Engineer: The target is a GSKIP domain-containing protein from Boletales, possibly a single domain of it: MSVPHWMSRLYNRVSKGWRPNFQATDNMTSSSSSFYYNELRRALSEQSFGLTRYDVARQYTAHEASAFVTLLEGTTLKVSLNARGYRFDGGQTLESIEGLLQSVSPMYLQKRRDTLFAKLQDLQ

The starting design is a 63-residue minibinder: MSELEKEIEFLKKIRKMLINMFYKAVKEPGGEDQDKQLNYIEDLIEDYKEAREKVKEEEKEAQ

Predicted structure:
């Protein structure tokens, strides 16, 4: 089939599927003192479909930002973001907010699956 | 079939493959691997939208 190069790349990525990667993604780095605050705020805003609420702390440093997140289950947890990734207070560090949230919130995971499926059904 | 029509049919094939990838991913228990599979699918959805927009622009240029 004769198709543009960028379509072939998309097809190859879809046909291969996700595969484990031994190389870690680059950590977020920034010279801006507000970088982690802005990233945490943006990341949580994208997850609002699966949260009761969130409140990103206005006090942050060049090294770390934090937020209080109320899950659909009703639990409120503190999330931090720094160069190593996202972490619950006293918990493990993960590379993504999605991974962090689904590790503690079955209701978030169900909403995430439903939302993603709706996006797929809406593709033209 | 025109070149544009071939591109549209190819995109429809990719759309079906993405939906199948989702079904395979959700059969797994929730966890780190599923999280990464769902992230991958979400990234591909954005790539698909960009490809679809490019085809849409080609449709406008062809008039």
């Amino acid at each position: 089939m004769s198709v543009p190069h960028w379509m072939s790349r998309l097809y190859n990525r879809v046909s291969k599927g996700w595969r484990p990667n031994f190389q870690a993604t680059d950590n977020m780095t920034s010279s801006s003192s507000s970088f982690y605050y802005n990233e945490l705020r943006r990341a949580l805003s994208e997850q609002s479909f699966g949260l009761t609420r969130y409140d990103v702390a206005r006090q942050y440093t060049a090294h770390e930002a934090s937020a209080f997140v109320t899950l659909l289950e009703g639990t409120t947890l503190k999330v931090s973001l720094n160069a190593r990734g996202y972490r619950f207070d006293g918990g493990q560090t993960l590379e993504s907010i999605e991974g962090l949230l689904q590790s503690v919130s079955p209701m978030y995971l169900q909403k995430r699956r439903d939302t993603l499926f709706a996006k797929l059904q809406d593709l033209q | 079939m025109s070149e544009l029509e071939k591109e549209i049919e190819f995109l429809k094939k990719i759309r079906k493959m993405l939906i199948n990838m989702f079904y395979k991913a959700v059969k797994e228990p929730g966890g780190e691997d599923q999280d990464k599979q769902l992230n991958y699918i979400e990234d591909l959805i954005e790539d698909y939208k960009e490809a679809r927009e490019k085809v849409k622009e080609e449709e406008k240029e062809a008039q």

What does the site look like?

Analyst: The binder's two helices lie against a hydrophobic surface formed by target Met7, Leu10, Tyr11 and Val14 on one side and Leu116, Phe117, Leu120 and Leu123 on the other. Target Arg13, Trp18, Gln102, Arg112 and Arg113 extend the site. All the complexes are models, so every binding outcome is predicted rather than measured.

Engineer: What happens with lysine in place of the binder's Phe22, serine in place of Asn39 and asparagine in place of Arg52?

Analyst: That is a large predicted loss. Phe22 normally nestles against target Arg113, Leu116, Phe117 and Leu120, and Asn39 hydrogen-bonds to target Arg112. The variant cannot be placed reliably. A positive charge among those hydrophobic residues is a plausible cause, though the mutations are not separated.

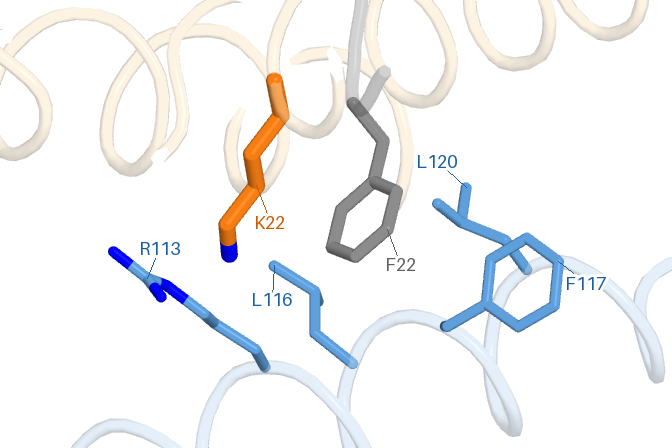
Lysine (orange) in place of Phe22 (gray), overlaid on the earlier pose, with target Arg113, Leu116, Phe117 and Leu120 in blue. The close-ups each come from a single predicted structure, whose polar contacts are dashed; some don't hold up in repeat predictions, and the text doesn't count them.

Engineer: How about tyrosine in place of Glu3, valine in place of Leu18 and tryptophan in place of Ile45?

Analyst: Predicted affinity decreases sharply from the start, with no dependable binding mode. Leu18 rests on target Val14, and Ile45 fits against target Leu116, Leu120 and Leu123. Tryptophan may be too bulky there, and valine may fall short of its partner.

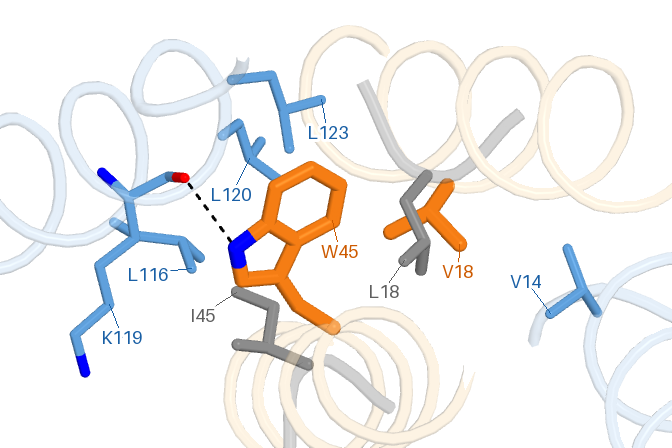
Tryptophan in place of Ile45 and valine in place of Leu18, with target Val14, Leu116, Leu120 and Leu123.

Engineer: And asparagine in place of Glu3, with leucine in place of both Lys49 and Glu58?

Analyst: This variant ranks lower than the start. Leu49 touches target Leu123 just as lysine does, and the other new side chains make no lasting contact. Binder Glu42 loses its salt bridge to target Lys119, but the mutated positions offer no clear explanation.

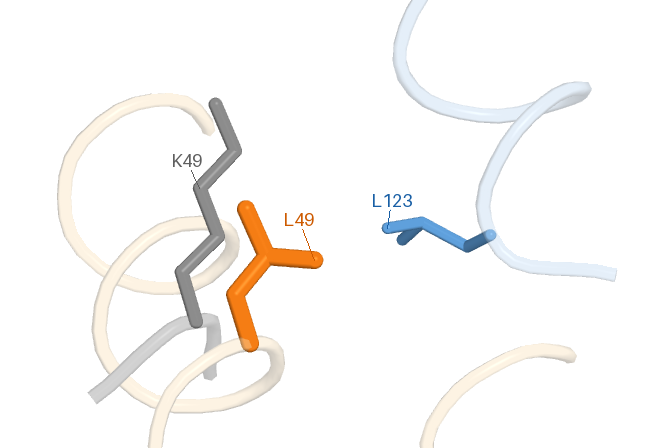
Leucine in place of Lys49, with target Leu123.

Engineer: What about proline in place of both Ile14 and Asp35, with tyrosine in place of Phe22?

Analyst: The combination is predicted to be deleterious. Tyr22 keeps most of the ring's packing, but Pro14 loses target Leu10, and Pro35 gives up the bonds to target Ser96, Gly99 and Arg112. Proline lacks a backbone amide hydrogen, so it may also disturb both helices.

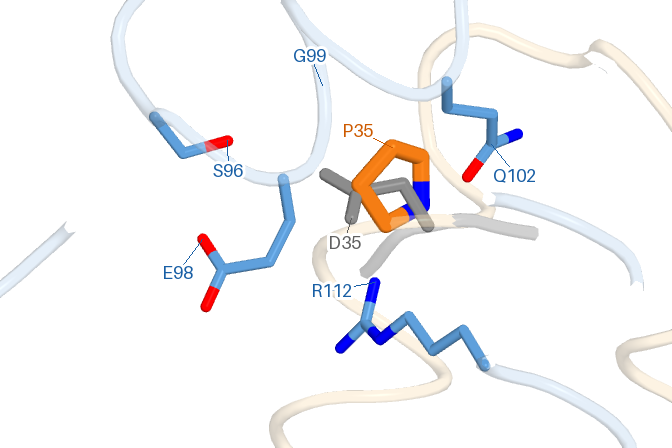
Proline in place of Asp35, with target Ser96, Glu98, Gly99, Gln102 and Arg112.

Engineer: Suppose it has glutamate in place of Phe22, asparagine in place of Asp35 and lysine in place of Glu58?

Analyst: Predicted affinity is lower, so the start remains the running best. Asn35 still hydrogen-bonds to target Ser96 and Arg112, without the salt bridge. Glu22 only grazes the surface that phenylalanine covers, so lost hydrophobic packing probably contributes.

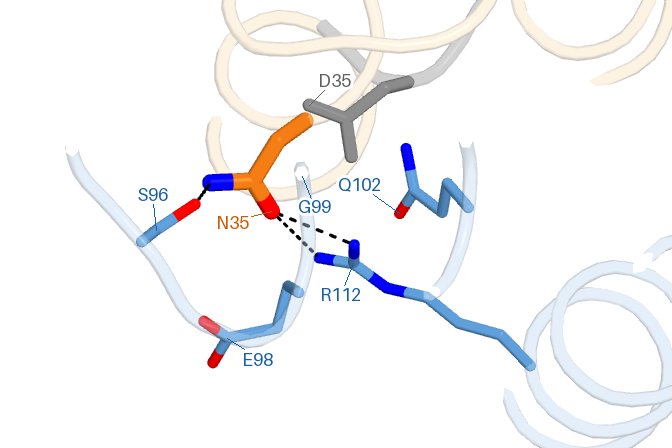
Asparagine in place of Asp35, with target Ser96, Glu98 and Arg112.

Engineer: What comes of alanine in place of Asp35, phenylalanine in place of Leu38 and valine in place of Ile45?

Analyst: A predicted gain, and all three mutations enter the running best. Leucine at 38 meets target Arg112 and Leu116, while phenylalanine also reaches Gln102 and Arg113. A flat ring can lie well against such long side chains. That may outweigh Ala35 losing the salt bridge to target Arg112, which now pairs with binder Glu42. Val45 retains target Leu120 and Leu123. This variant alone cannot assign the credit.

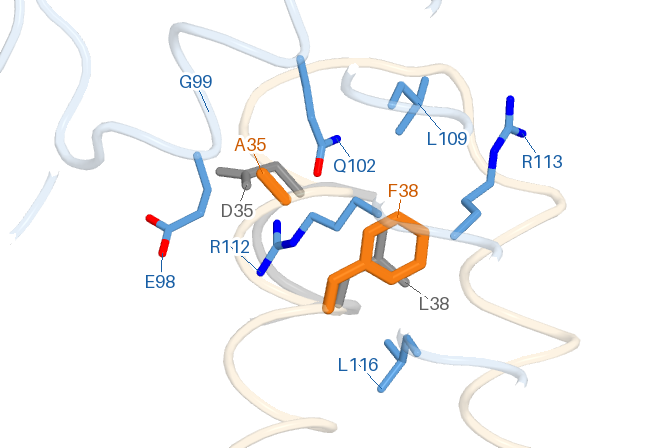
Alanine in place of Asp35 and phenylalanine in place of Leu38, with target Glu98, Gln102, Arg112, Arg113 and Leu116.

Engineer: From there, what about leucine in place of Asp33, glutamate in place of Phe38 and aspartate in place of Glu42?

Analyst: It ranks lower. Leu33 stays against target Trp18, Glu38 forms salt bridges with target Arg112 and Arg113, and Asp42 switches its pairing to target Lys119. The new charge pairs may only partly replace the ring's packing.

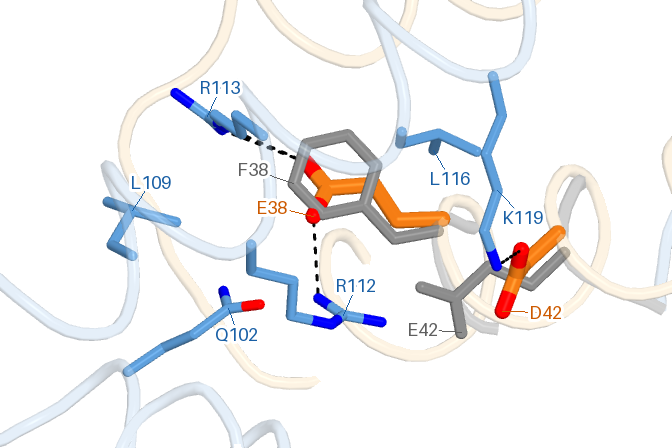
Glutamate in place of Phe38 and aspartate in place of Glu42, with target Arg112, Arg113, Leu116 and Lys119.

Engineer: And phenylalanine in place of both Leu11 and Tyr48, with glutamate in place of Lys13?

Analyst: These are predicted to be neutral together and are not kept. Phe11 loses contact with target Met7, and Glu13 has no stable partner. Phe48 still sits on target Leu123 but loses tyrosine's hydrogen bond to the backbone of target Gln124, suggesting that bond is dispensable.

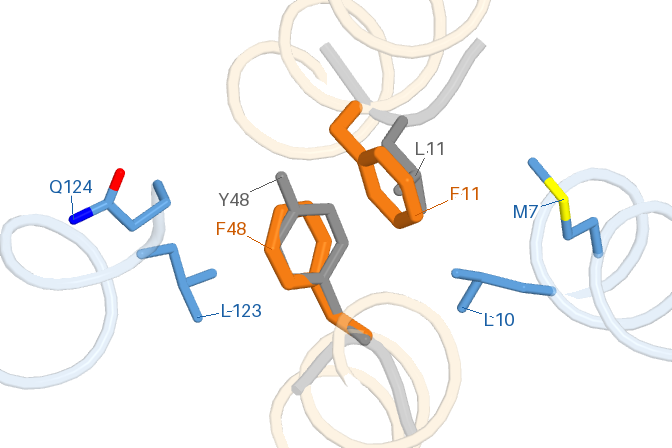
Phenylalanine in place of Tyr48 and Leu11, with target Met7, Leu10, Leu123 and Gln124.

Engineer: What does tyrosine in place of Arg15 do?

Analyst: Predicted affinity is about the same, so arginine stays. Its hydrogen bond to the backbone of target Leu123 gives way to tyrosine's bonds with target Gln124 and the Leu120 backbone. Both side chains combine packing with hydrogen bonding, which may make the trade even.

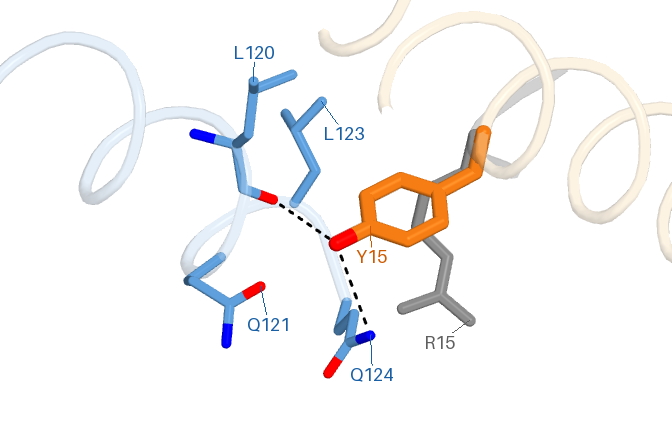
Tyrosine in place of Arg15, with target Leu120, Gln121, Leu123 and Gln124.

Engineer: And lysine in place of Ile41?

Analyst: That mutation alone brings a large predicted loss. Ile41 lies against target Leu116 and Leu120, whereas the lysine variant has no convincing placement. Burying a charge against those leucines is the likely cost.

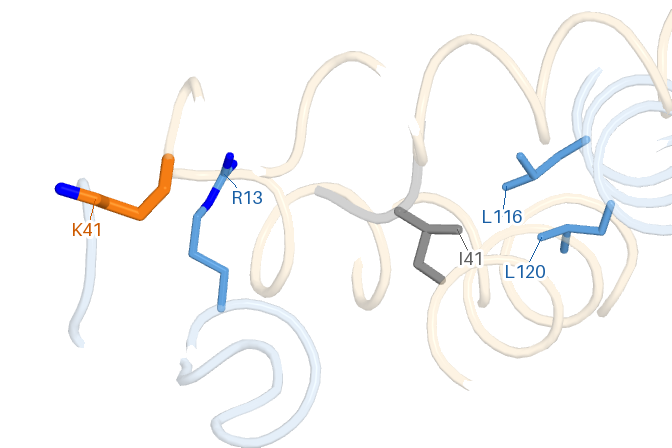
Lysine in place of Ile41, overlaid on the earlier pose, with target Arg13, Leu116 and Leu120.

Engineer: How does phenylalanine in place of Met21 fare?

Analyst: It ranks about level, and methionine remains. The side chain moves its contact from target Val14 to Trp18, apparently exchanging one hydrophobic partner for a comparable one.

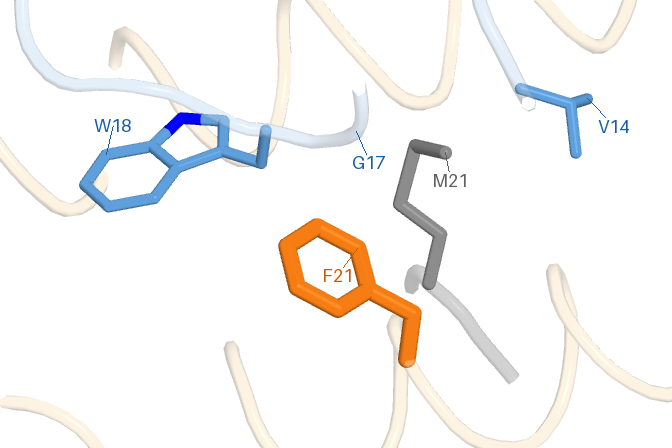
Phenylalanine in place of Met21, with target Val14, Gly17 and Trp18.

Engineer: What about serine in place of Gly31?

Analyst: Predicted affinity increases, and Ser31 joins the running best. Glycine only brushes target Gln102. Serine settles against target Gln102 and Ser103 and hydrogen-bonds to the backbone of target Gly99. A small polar side chain seems to suit this edge of the site, even though binder Ala35 loses its backbone bond to target Arg112.

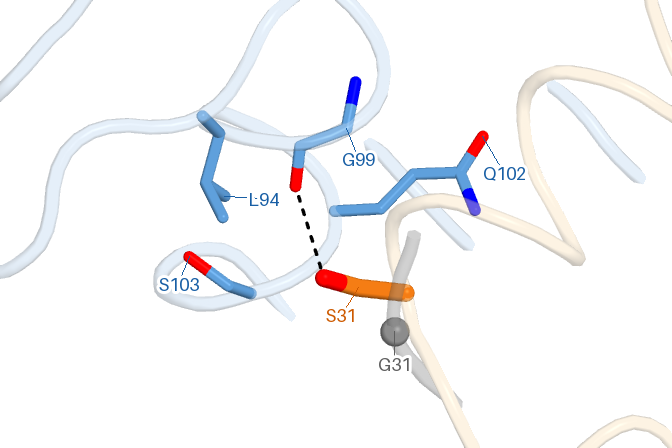
Serine in place of Gly31, with target Gly99, Gln102 and Ser103.

Engineer: And glutamate in place of Asp43?

Analyst: The mutation is predicted to be neutral and is not carried forward. Aspartate hardly reaches target Arg13, while the longer glutamate forms a salt bridge with it. Competition from water may leave that pairing with little net value.

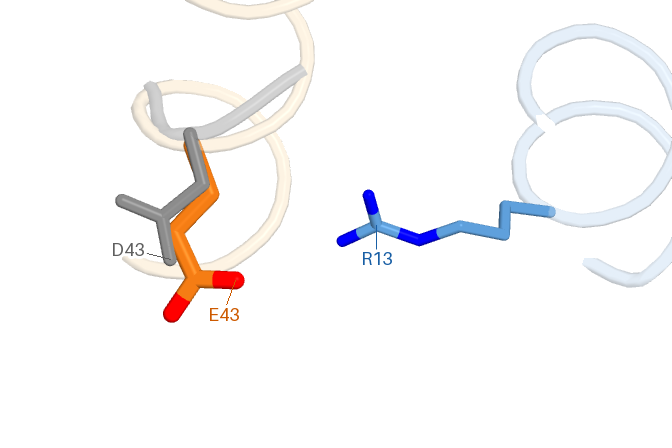
Glutamate in place of Asp43, with target Arg13.

Engineer: What happens with leucine in place of Phe38?

Analyst: The variant ranks far lower than the running best. Leucine keeps target Arg112 and Leu116 but loses Gln102 and Arg113, and binder Ser31 loses its hold on target Gly99, Gln102 and Ser103. This isolates the value of Phe38 in the current design and suggests that the ring also helps position Ser31.

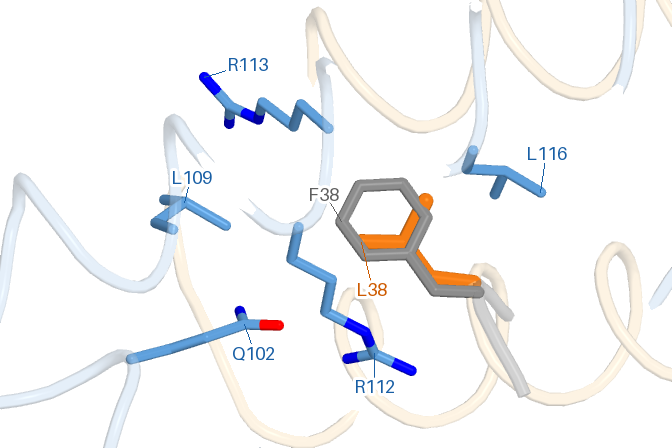
Leucine in place of Phe38, with target Gln102, Arg112, Arg113 and Leu116.

Engineer: How about alanine in place of Gln37?

Analyst: Predicted affinity is essentially unchanged, so glutamine stays. Alanine still touches target Trp18, which now meets binder Met21 and Ala25 instead of Asp33 and Lys36. That tryptophan seems to accept different neighbours.

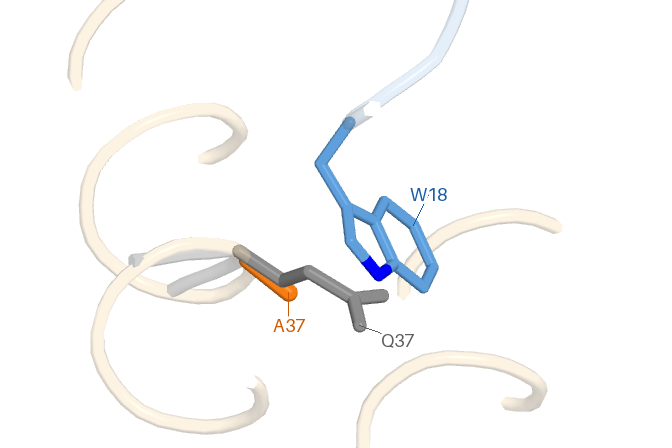
Alanine in place of Gln37, with target Trp18.

Engineer: And alanine in place of Phe38?

Analyst: It is predicted to be strongly deleterious. The methyl group scarcely reaches target Arg112 and Leu116, and binder Ser31 again loses its bond to target Gly99. As with leucine, the space occupied by the ring is probably left underfilled.

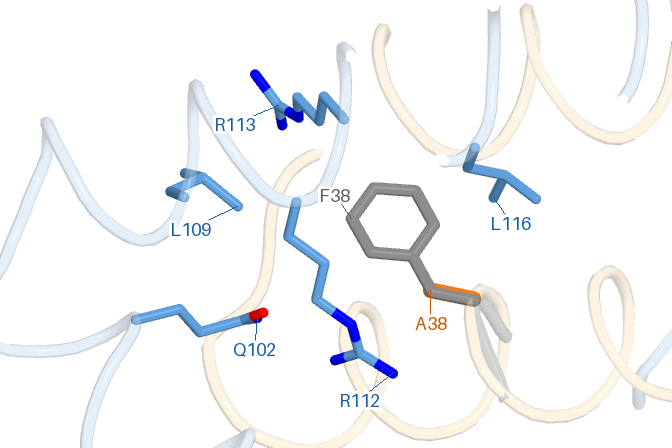
Alanine in place of Phe38, with target Gln102, Arg112, Arg113 and Leu116.

Engineer: What does methionine in place of Asp47 give?

Analyst: Neither a predicted gain nor a loss, so aspartate is retained. Its salt bridge to target Arg13 is replaced by packing against target Leu10 and Arg13, which appears to serve about as well.

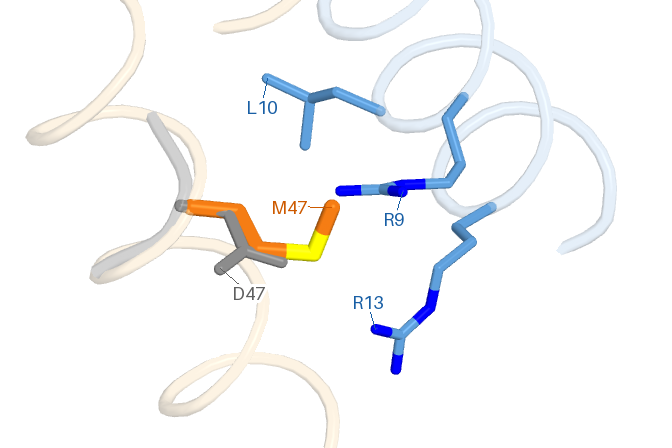
Methionine in place of Asp47, with target Arg9, Leu10 and Arg13.

Engineer: Which design is best overall?

Analyst: The one with serine in place of Gly31, alanine in place of Asp35, phenylalanine in place of Leu38 and valine in place of Ile45. It ranks far higher than the start, with a confidently modelled interface. Its sequence is: MSELEKEIEFLKKIRKMLINMFYKAVKEPGSEDQAKQFNYIEDLVEDYKEAREKVKEEEKEAQ

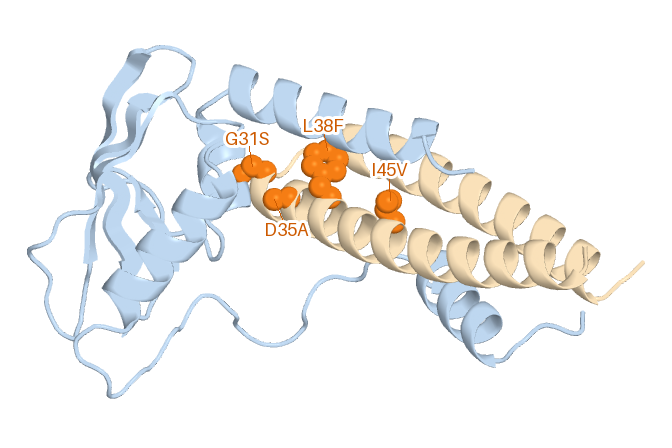
The whole final complex, with the target pale blue, the binder pale orange and side chains that differ from the start as orange spheres.

Engineer: So what does this target want from a binder?

Analyst: The predictions favor phenylalanine at binder position 38, against target Gln102, Arg112, Arg113 and Leu116, with serine at 31 bonding to the nearby backbone. They also favor a hydrophobic residue at 41, facing target Leu116 and Leu120. Single mutations support each of these. Phenylalanine at 22 and a compact hydrophobic residue at 45 appear to complete the core, though that evidence comes from combined mutations.

The predictions argue against shrinking Phe38 or putting lysine at 41 and, less directly, against charge at 22 or 38, great bulk at 45 and prolines in the helices. Binder positions 15, 21, 37, 43 and 47 tolerate the mutations tried, and an added salt bridge does not by itself ensure higher predicted affinity.